# Substitutions in a minibinder against a Paracoccaceae cupin

Target, a cupin from Paracoccaceae or one domain of it: MPKIVVTGHENGASVVAKSFDRPTGYFDTMPAFSAVLVWSTGETCSIPLTGDFDASARASVLPAAGEVNLMIVTYPPDRTPMPEGFDPAKFGAEMLSKLPGLAEKFEENGMHTTDTIDFGVILEGALVLKLDDEQTVALSAGDIVVQNGTRHGWSNPGDTPTTVAFTMVGARRA

Starting design, a 68-residue minibinder: MSFLEKVEFLPEEDPLAFAITMWFLSKELERYEEAVEEGDFEEAEEVLEEIEEKFEKALEKYMKDSGL

A model of the two together, with the target as the first chain:
Amino acid sequence: MPKIVVTGHENGASVVAKSFDRPTGYFDTMPAFSAVLVWSTGETCSIPLTGDFDASARASVLPAAGEVNLMIVTYPPDRTPMPEGFDPAKFGAEMLSKLPGLAEKFEENGMHTTDTIDFGVILEGALVLKLDDEQTVALSAGDIVVQNGTRHGWSNPGDTPTTVAFTMVGARRA
Amino acid sequence: MSFLEKVEFLPEEDPLAFAITMWFLSKELERYEEAVEEGDFEEAEEVLEEIEEKFEKALEKYMKDSGL
């Protein structure tokens, strides 16, 4: 299982503050889709590391201005069948519960826009970035996308799940 | 642009995007039912036109893929 290793300070010396398995956030209403906030700098973004990270205590998975959040997202292949008994209203409730702040930014076609600068690193699989005017960019493992608060969507044309690490920086929109 | 042209840009092969589309449709269906219950038939008609304009193709595909 991939790890998340967080460094810190103890009496001025560098240490491993936390080490844990990379969490998943699979949806009950759509089990092939996972999205989870794994770390945040907090709004102060200070050194040394203070306090514990608790995703459930946050009102939003999106970073405030100057805050940096790390999310891990797994996209199912495009041809994945809808789950038996799929309930759209329950899915919407789950979106709002697991991805507060972000869920509200989605348009009905899956395109979304956030006031963030995002560094997306494709960890495994294939992905297509969708932009305005039907522009698309094909991505594969090892590729990096830098989003500057742009309206976008994703699709996974491959046969396997695609996992992306998104580092999101809360930004001001001019 | 017609509703059918807008619906054709929905990523019907992308299950997450489709789930989001169906979520938004479910909210419009609820508003339609509430408007009819309240006797606000002008609002009900506007909501039904929006449903037909934005969601008809996505709903049709969902029904077909689900065996409905």

In the starting model, binder helix 2 lay against a largely nonpolar target surface that included M30, F33, M82, F86, F91, M95 and F106. Acidic target residues bordered it, with D78 near the start of the helix and E107 and E108 farther along. All structures and binding effects described here were computed, not measured. Each trial was built on the best design so far, the incumbent, and compared with it.

## Trial 1: L16→F and I20→L

Binder L16 rested against target M30, F33, Y75 and F91, while I20 met F91, F106, E108 and G110. Replacing both was predicted to diminish binding, and the starting design remained the incumbent.

F16 reached target M95 and F106 but left M30 and Y75, and L20 lost G110. Both side chains stayed nonpolar, so shape was the likelier problem, although neither substitution was isolated.

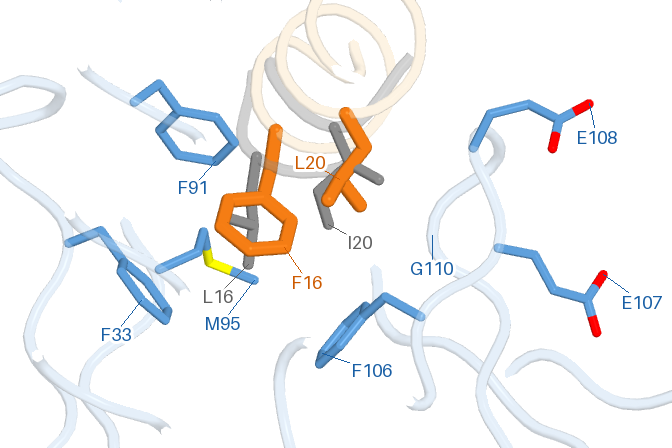
L16→F and I20→L near target F33, F91 and F106, with old side chains gray, new ones orange and target residues blue. Only one of the repeated predictions is pictured each time, with dashes for its possible hydrogen bonds; some don't hold up in repeat predictions, and the text doesn't count them.

## Trial 2: L16→N and M22→F

Binder L16 sat in its largely aromatic pocket, and M22 touched target P88. The calculation strongly disfavored this pair, which was discarded.

The variant had no reliable bound pose, so its contacts could not be read. Burying the asparagine amide among nonpolar groups was plausibly costly, but F22 may also have contributed.

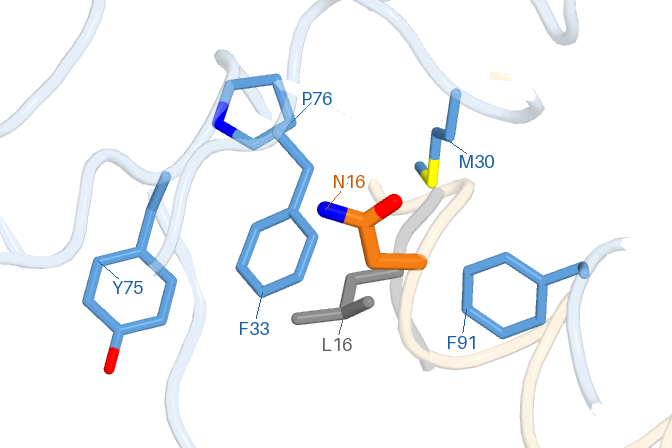
L16→N, overlaid on the earlier design's pose, with target M30, F33, Y75 and F91.

## Trial 3: F9→L and L16→S

Binder F9, in helix 1, had no consistent target contact, whereas L16 lay within the nonpolar interface. Predicted affinity decreased sharply, leaving the incumbent in place.

Again the model could not place the binder with confidence. Small, polar serine would leave the pocket underfilled. Together with trial 2, this suggested a need for a hydrophobic residue at position 16, though L9 might have disturbed the binder's own fold.

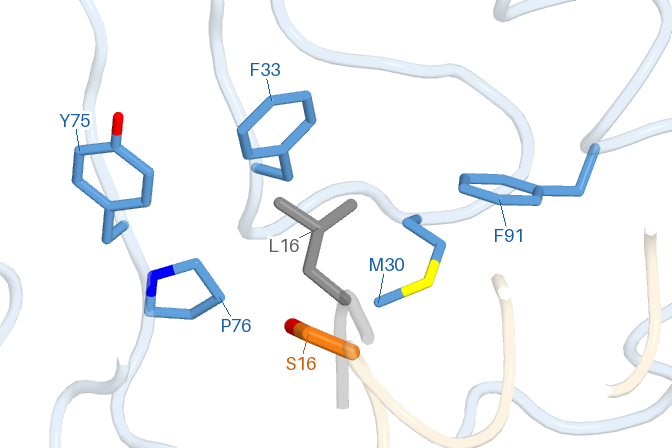
L16→S with target M30, F33, Y75 and F91.

## Trial 4: L16→M and T21→L

Binder L16 contacted target M30, F33, Y75 and F91, and T21 hydrogen-bonded to the backbone of target E108. These substitutions were predicted to boost binding greatly, and the variant became the incumbent.

The pose shifted. M16 kept all of leucine's partners except Y75, while L21 lay against E108 without the hydrogen bonds. Binder A19 gained target M30, and W23 gained F91. Flexible, unbranched methionine may have let the helix seat better, but the gain belonged to the pair.

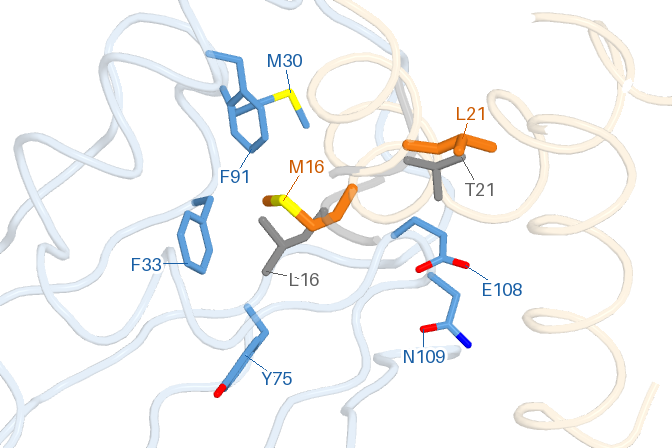
L16→M and T21→L with target M30, F33, F91 and E108.

## Trial 5: I20→V and S26→W

Binder I20 touched target F91, F106, E108 and G110, and S26 lay beside target P88 and A89. The combination was computed to be highly unfavorable and was dropped.

V20, a carbon shorter, no longer reached G110, and W26 retained only A89. A cavity at position 20, excess bulk at position 26, or both could account for the result.

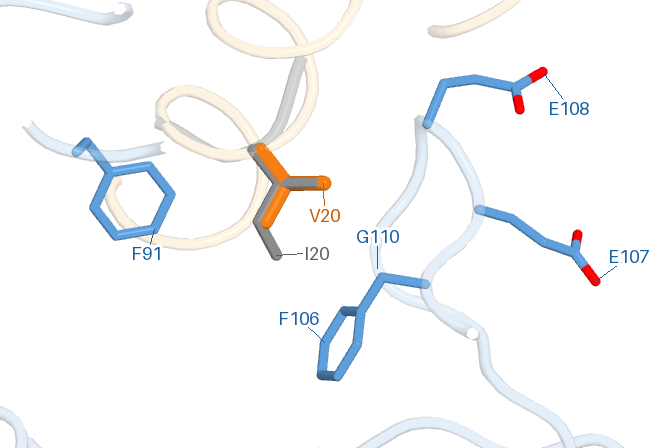
I20→V with target F91, F106, E108 and G110.

## Trial 6: D14→N, P15→V and L21→T

Binder D14, in the loop before helix 2, sat near the like charge of target D78. P15 touched target D78 and M82, and L21 touched E108. With all three replaced, predicted affinity decreased, so the trial 4 design stood.

In a shifted pose, N14 contacted D78 and hydrogen-bonded to the backbone of target W154. V15 formed a backbone hydrogen bond with D78, and T21 recovered its bonds to E108. These gains may have been offset elsewhere: binder M16 lost target M30, W23 lost F91, and K61 lost a salt bridge to E107.

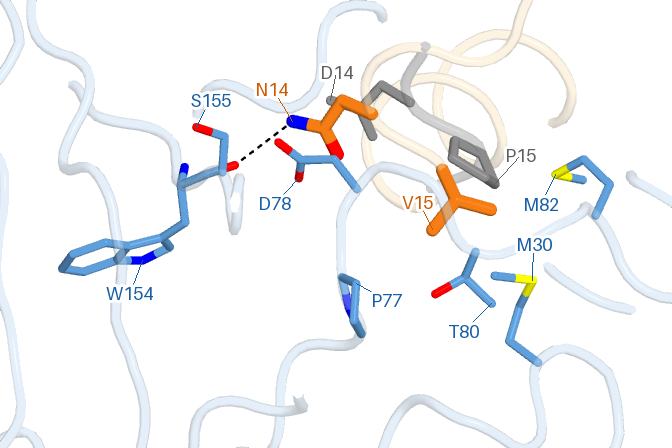
D14→N and P15→V with target D78, T80, M82 and W154.

## Trial 7: D14→N and P15→V

Here binder D14 and P15, both beside target D78, were replaced while L21 was kept. The calculation disfavored this variant too, and it was not retained.

N14 and V15 made the same contacts as in trial 6. Binder K61 again lost its salt bridge to target E107, and S26 left P88 and A89. The previous decline therefore did not require T21, and local gains seemed to come at a cost farther along the interface.

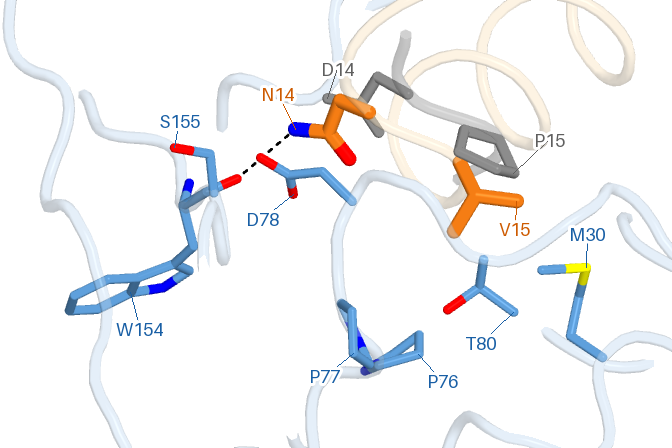
D14→N and P15→V with target M30, D78, T80 and W154.

## Trial 8: P11→K and L21→T

Binder P11, in helix 1, only grazed target M82, and L21 leaned on E108. This pair was computed to be favorable and gave a new incumbent carrying K11, M16 and T21.

K11 packed against M82, presumably through its aliphatic stem. T21 restored the hydrogen bonds to the E108 backbone, and binder K61 gained contact with E108. Either substitution could have helped. Because L21 proved dispensable, M16 became the likelier source of the gain in trial 4.

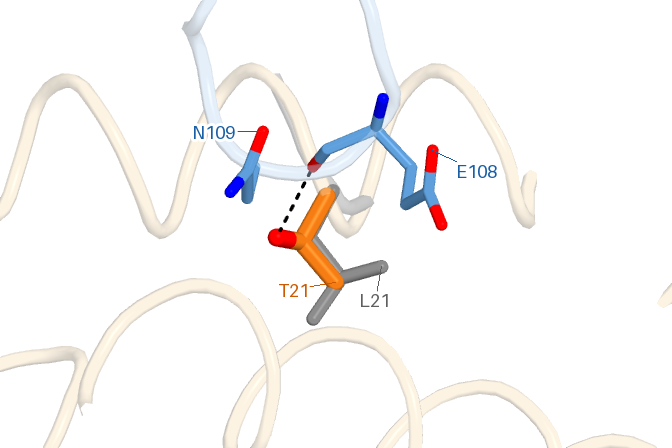
L21→T with target E108 and N109.

## Trial 9: D14→N, P15→V and E30→K

Binder D14 still faced target D78, P15 touched D78 and M82, and binder E30 had no persistent target partner. Predicted affinity increased, and all three substitutions were carried forward.

Neutral N14 lay against D78 without charge repulsion. V15 contacted target M30, T80 and M82 and, having the amide hydrogen that proline lacks, could bond to the D78 backbone. Binder K30 made no lasting contact but may have improved long-range electrostatics with the acidic target. Since N14 and V15 had been disfavored earlier, any benefit from them apparently depended on context, possibly K11 or K30.

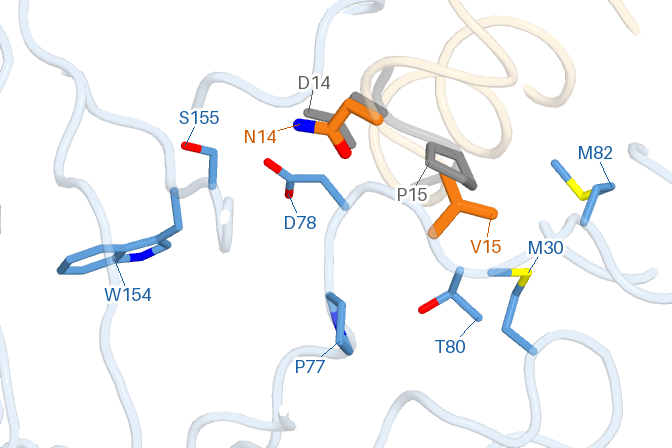
D14→N and P15→V with target M30, D78, T80 and M82.

## Trial 10: N14→D, V15→P and W23→Y

Binder N14 and V15 engaged the target loop around D78, while W23 spanned target F91, G92, M95 and A103. The three substitutions were predicted to diminish binding substantially and were rejected.

D14 brought back the like-charge pairing, P15 kept only M82, and Y23 touched only G92. Any of these changes could have contributed.

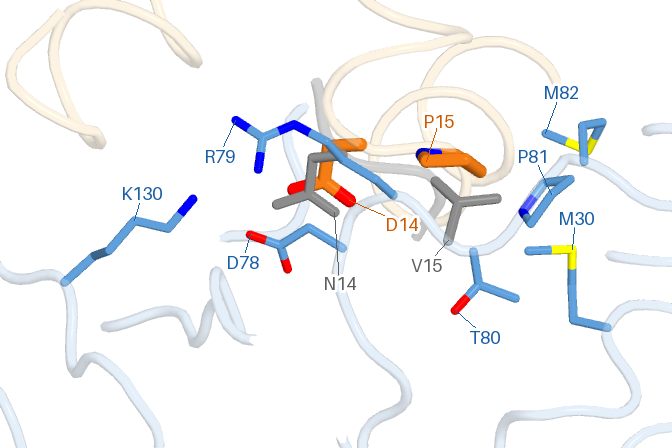
N14→D and V15→P with target M30, D78, T80 and M82.

## Trial 11: L29→D and K61→R

Binder L29 made marginal contact with target P88. K61, in helix 3, formed salt bridges with target E107 and E108 and a backbone hydrogen bond to N109. The calculation disfavored the pair, and the incumbent was unchanged.

R61 preserved both salt bridges but not the hydrogen bond, and D29 had no stable contact. The lost bond, or the lower helix propensity of aspartate, may have been responsible.

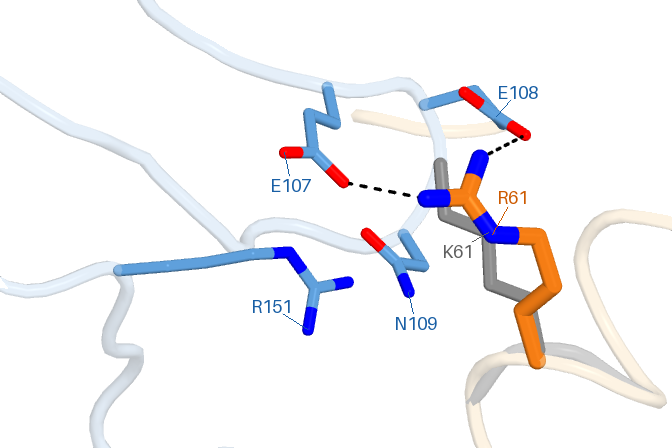
K61→R with target E107, E108, N109 and R151.

## Trial 12: W23→Y and K61→R

Binder W23 covered the target helix bearing F91, G92 and M95, and K61 bridged target E107 and E108. A large decrease in predicted affinity ruled out this combination.

Y23 again reached only G92, suggesting that a single ring could not replace the broad indole. R61 left both glutamates for a salt bridge with target D132, where it also pressed against the positively charged R151.

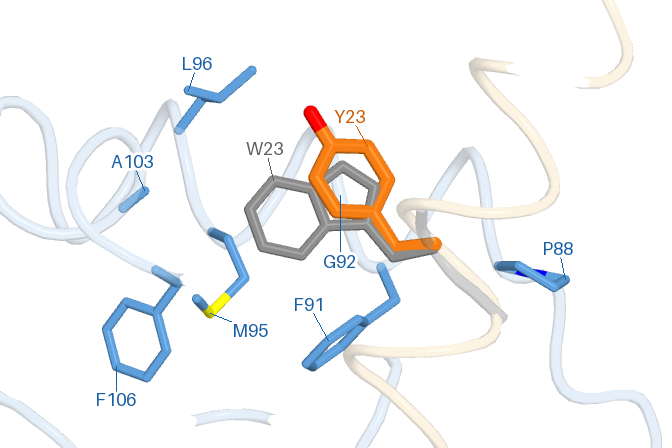
W23→Y with target F91, G92, M95 and A103.

## Trial 13: V15→T, I20→L and K61→L

Binder V15 touched target M30, T80 and M82, I20 lay between F91, F106, E108 and G110, and K61 paired with E107 and E108. The variant was computed to be unfavorable and was set aside.

T15 added hydrogen bonds to the backbone of target D78 and T80. However, L20 lost E108 and G110, and uncharged L61 only brushed E108 and N109. The lost packing and salt bridges probably outweighed the new bonds.

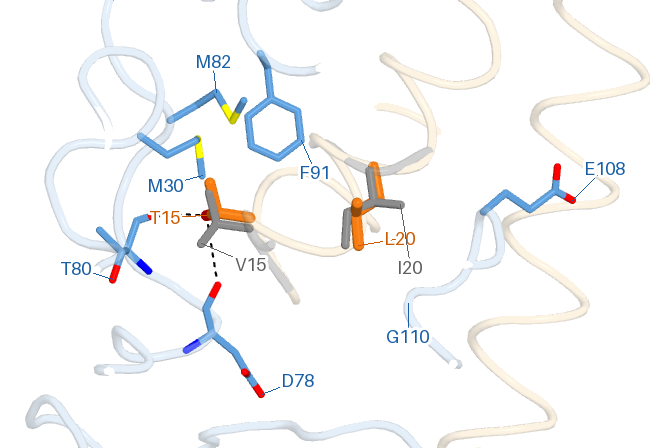
V15→T and I20→L with target D78, T80, F91 and G110.

## Trial 14: T21→K and F24→I

Binder T21 hydrogen-bonded to the backbone of target E108, and F24 lay across E107 and E108. The calculation strongly disfavored replacing them, so both stayed.

K21 scarcely met E108 despite their opposite charges. I24 kept both partners, though with less surface than an aromatic ring, and binder I20 lost target G110 while W23 lost F91. Lost hydrogen bonds alone were an incomplete explanation, since L21 had been accommodated without them.

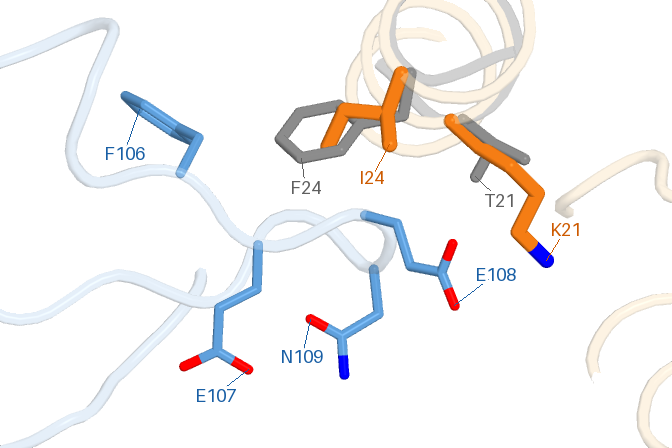
T21→K and F24→I with target E107, E108 and N109.

## Trial 15: F24→K and K64→R

Binder F24 rested on target E107 and E108, whereas K64 had only slight contact with E134. These substitutions were predicted to diminish binding markedly and were not kept.

K24 hydrogen-bonded to the backbone of target F106 and touched E108, but formed no salt bridge. R64 had no regular partner. Position 24 was thus the likelier cause, with a flat ring apparently suiting these glutamates better than a positive charge.

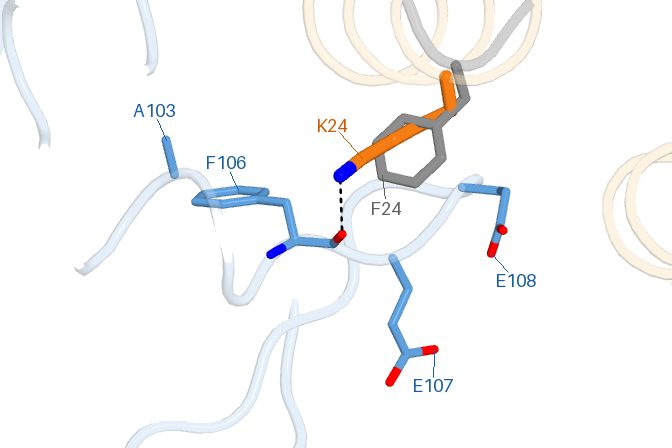
F24→K with target F106, E107 and E108.

## Trial 16: V15→M and W23→Y

Binder V15 contacted target M30, T80 and M82, and W23 contacted F91, G92, M95 and A103. Predicted affinity decreased, and the incumbent held.

M15 kept the backbone bond to target D78 and extended to P76 and P81, while Y23 was once more confined to G92. The decline was milder than in the other Y23 variants, so M15 may have partly compensated, but it was never tested alone.

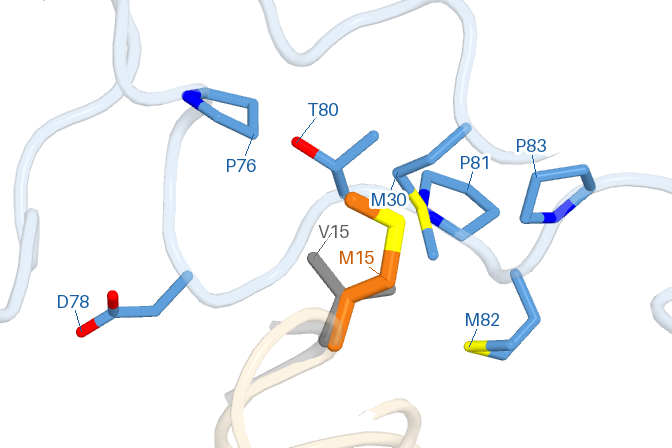
V15→M with target M30, P76, T80, P81 and M82.

## Trial 17: M16→F, T21→H and S66→Q

Binder M16 touched target F33 and P76, T21 bonded to the E108 backbone, and S66 hydrogen-bonded to target K130. This set was computed to be strongly unfavorable and was discarded.

F16 extended toward target M95 and F106, as in trial 1, while binder I20 lost G110 and W23 lost F91. H21 kept a hydrogen bond to E108, and Q66 kept one to K130. The rigid ring at position 16 may have displaced its neighbors, although H21 could also have interfered.

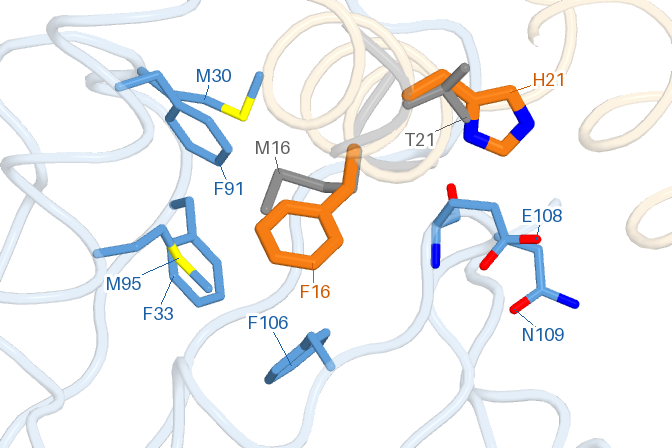
M16→F and T21→H with target F33, F91, F106 and E108.

## The resulting design

The best design was that of trial 9, which carried P11→K, D14→N, P15→V, L16→M and E30→K. Its interface was modelled with confidence, and its predicted affinity was far above that of the starting design.

Final sequence: MSFLEKVEFLKEENVMAFAITMWFLSKELKRYEEAVEEGDFEEAEEVLEEIEEKFEKALEKYMKDSGL

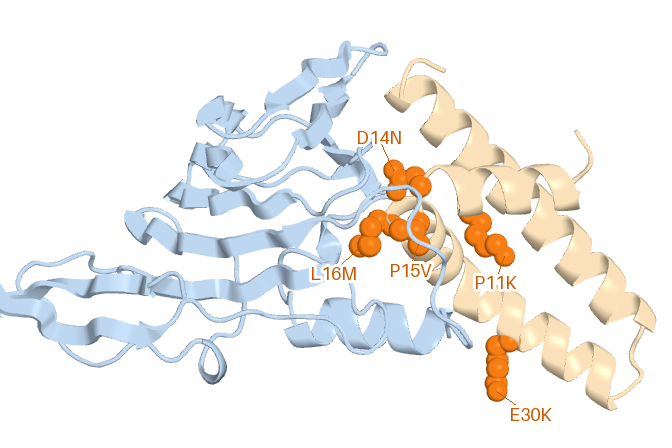
The final complex, with the target pale blue, the binder pale orange and side chains that differ from the start as orange spheres.

## What the predictions favor

Because substitutions came in groups, these preferences were inferred from recurring patterns. Binder helix 2 carried the nonpolar core. The predictions favored flexible, hydrophobic methionine at position 16 near target F33, isoleucine at 20 reaching F106 and G110, and tryptophan at 23 across F91, G92 and M95. They disfavored variants with polar residues or phenylalanine at 16, valine or leucine at 20, or tyrosine at 23.

At target E107 and E108, the preferred design offered backbone hydrogen bonds from binder T21, an aromatic face from F24 and salt bridges from K61. Variants with lysine at 21 or 24 were disfavored despite the nearby acids, as were those with histidine at 21, isoleucine at 24, or arginine or leucine at 61.

Beside target D78 and M82, neutral N14 and backbone-bonding V15 were favored only in a design that also carried K11 and K30. Overall, the predictions favored closely fitted nonpolar packing, and added peripheral contacts did not make up for its loss.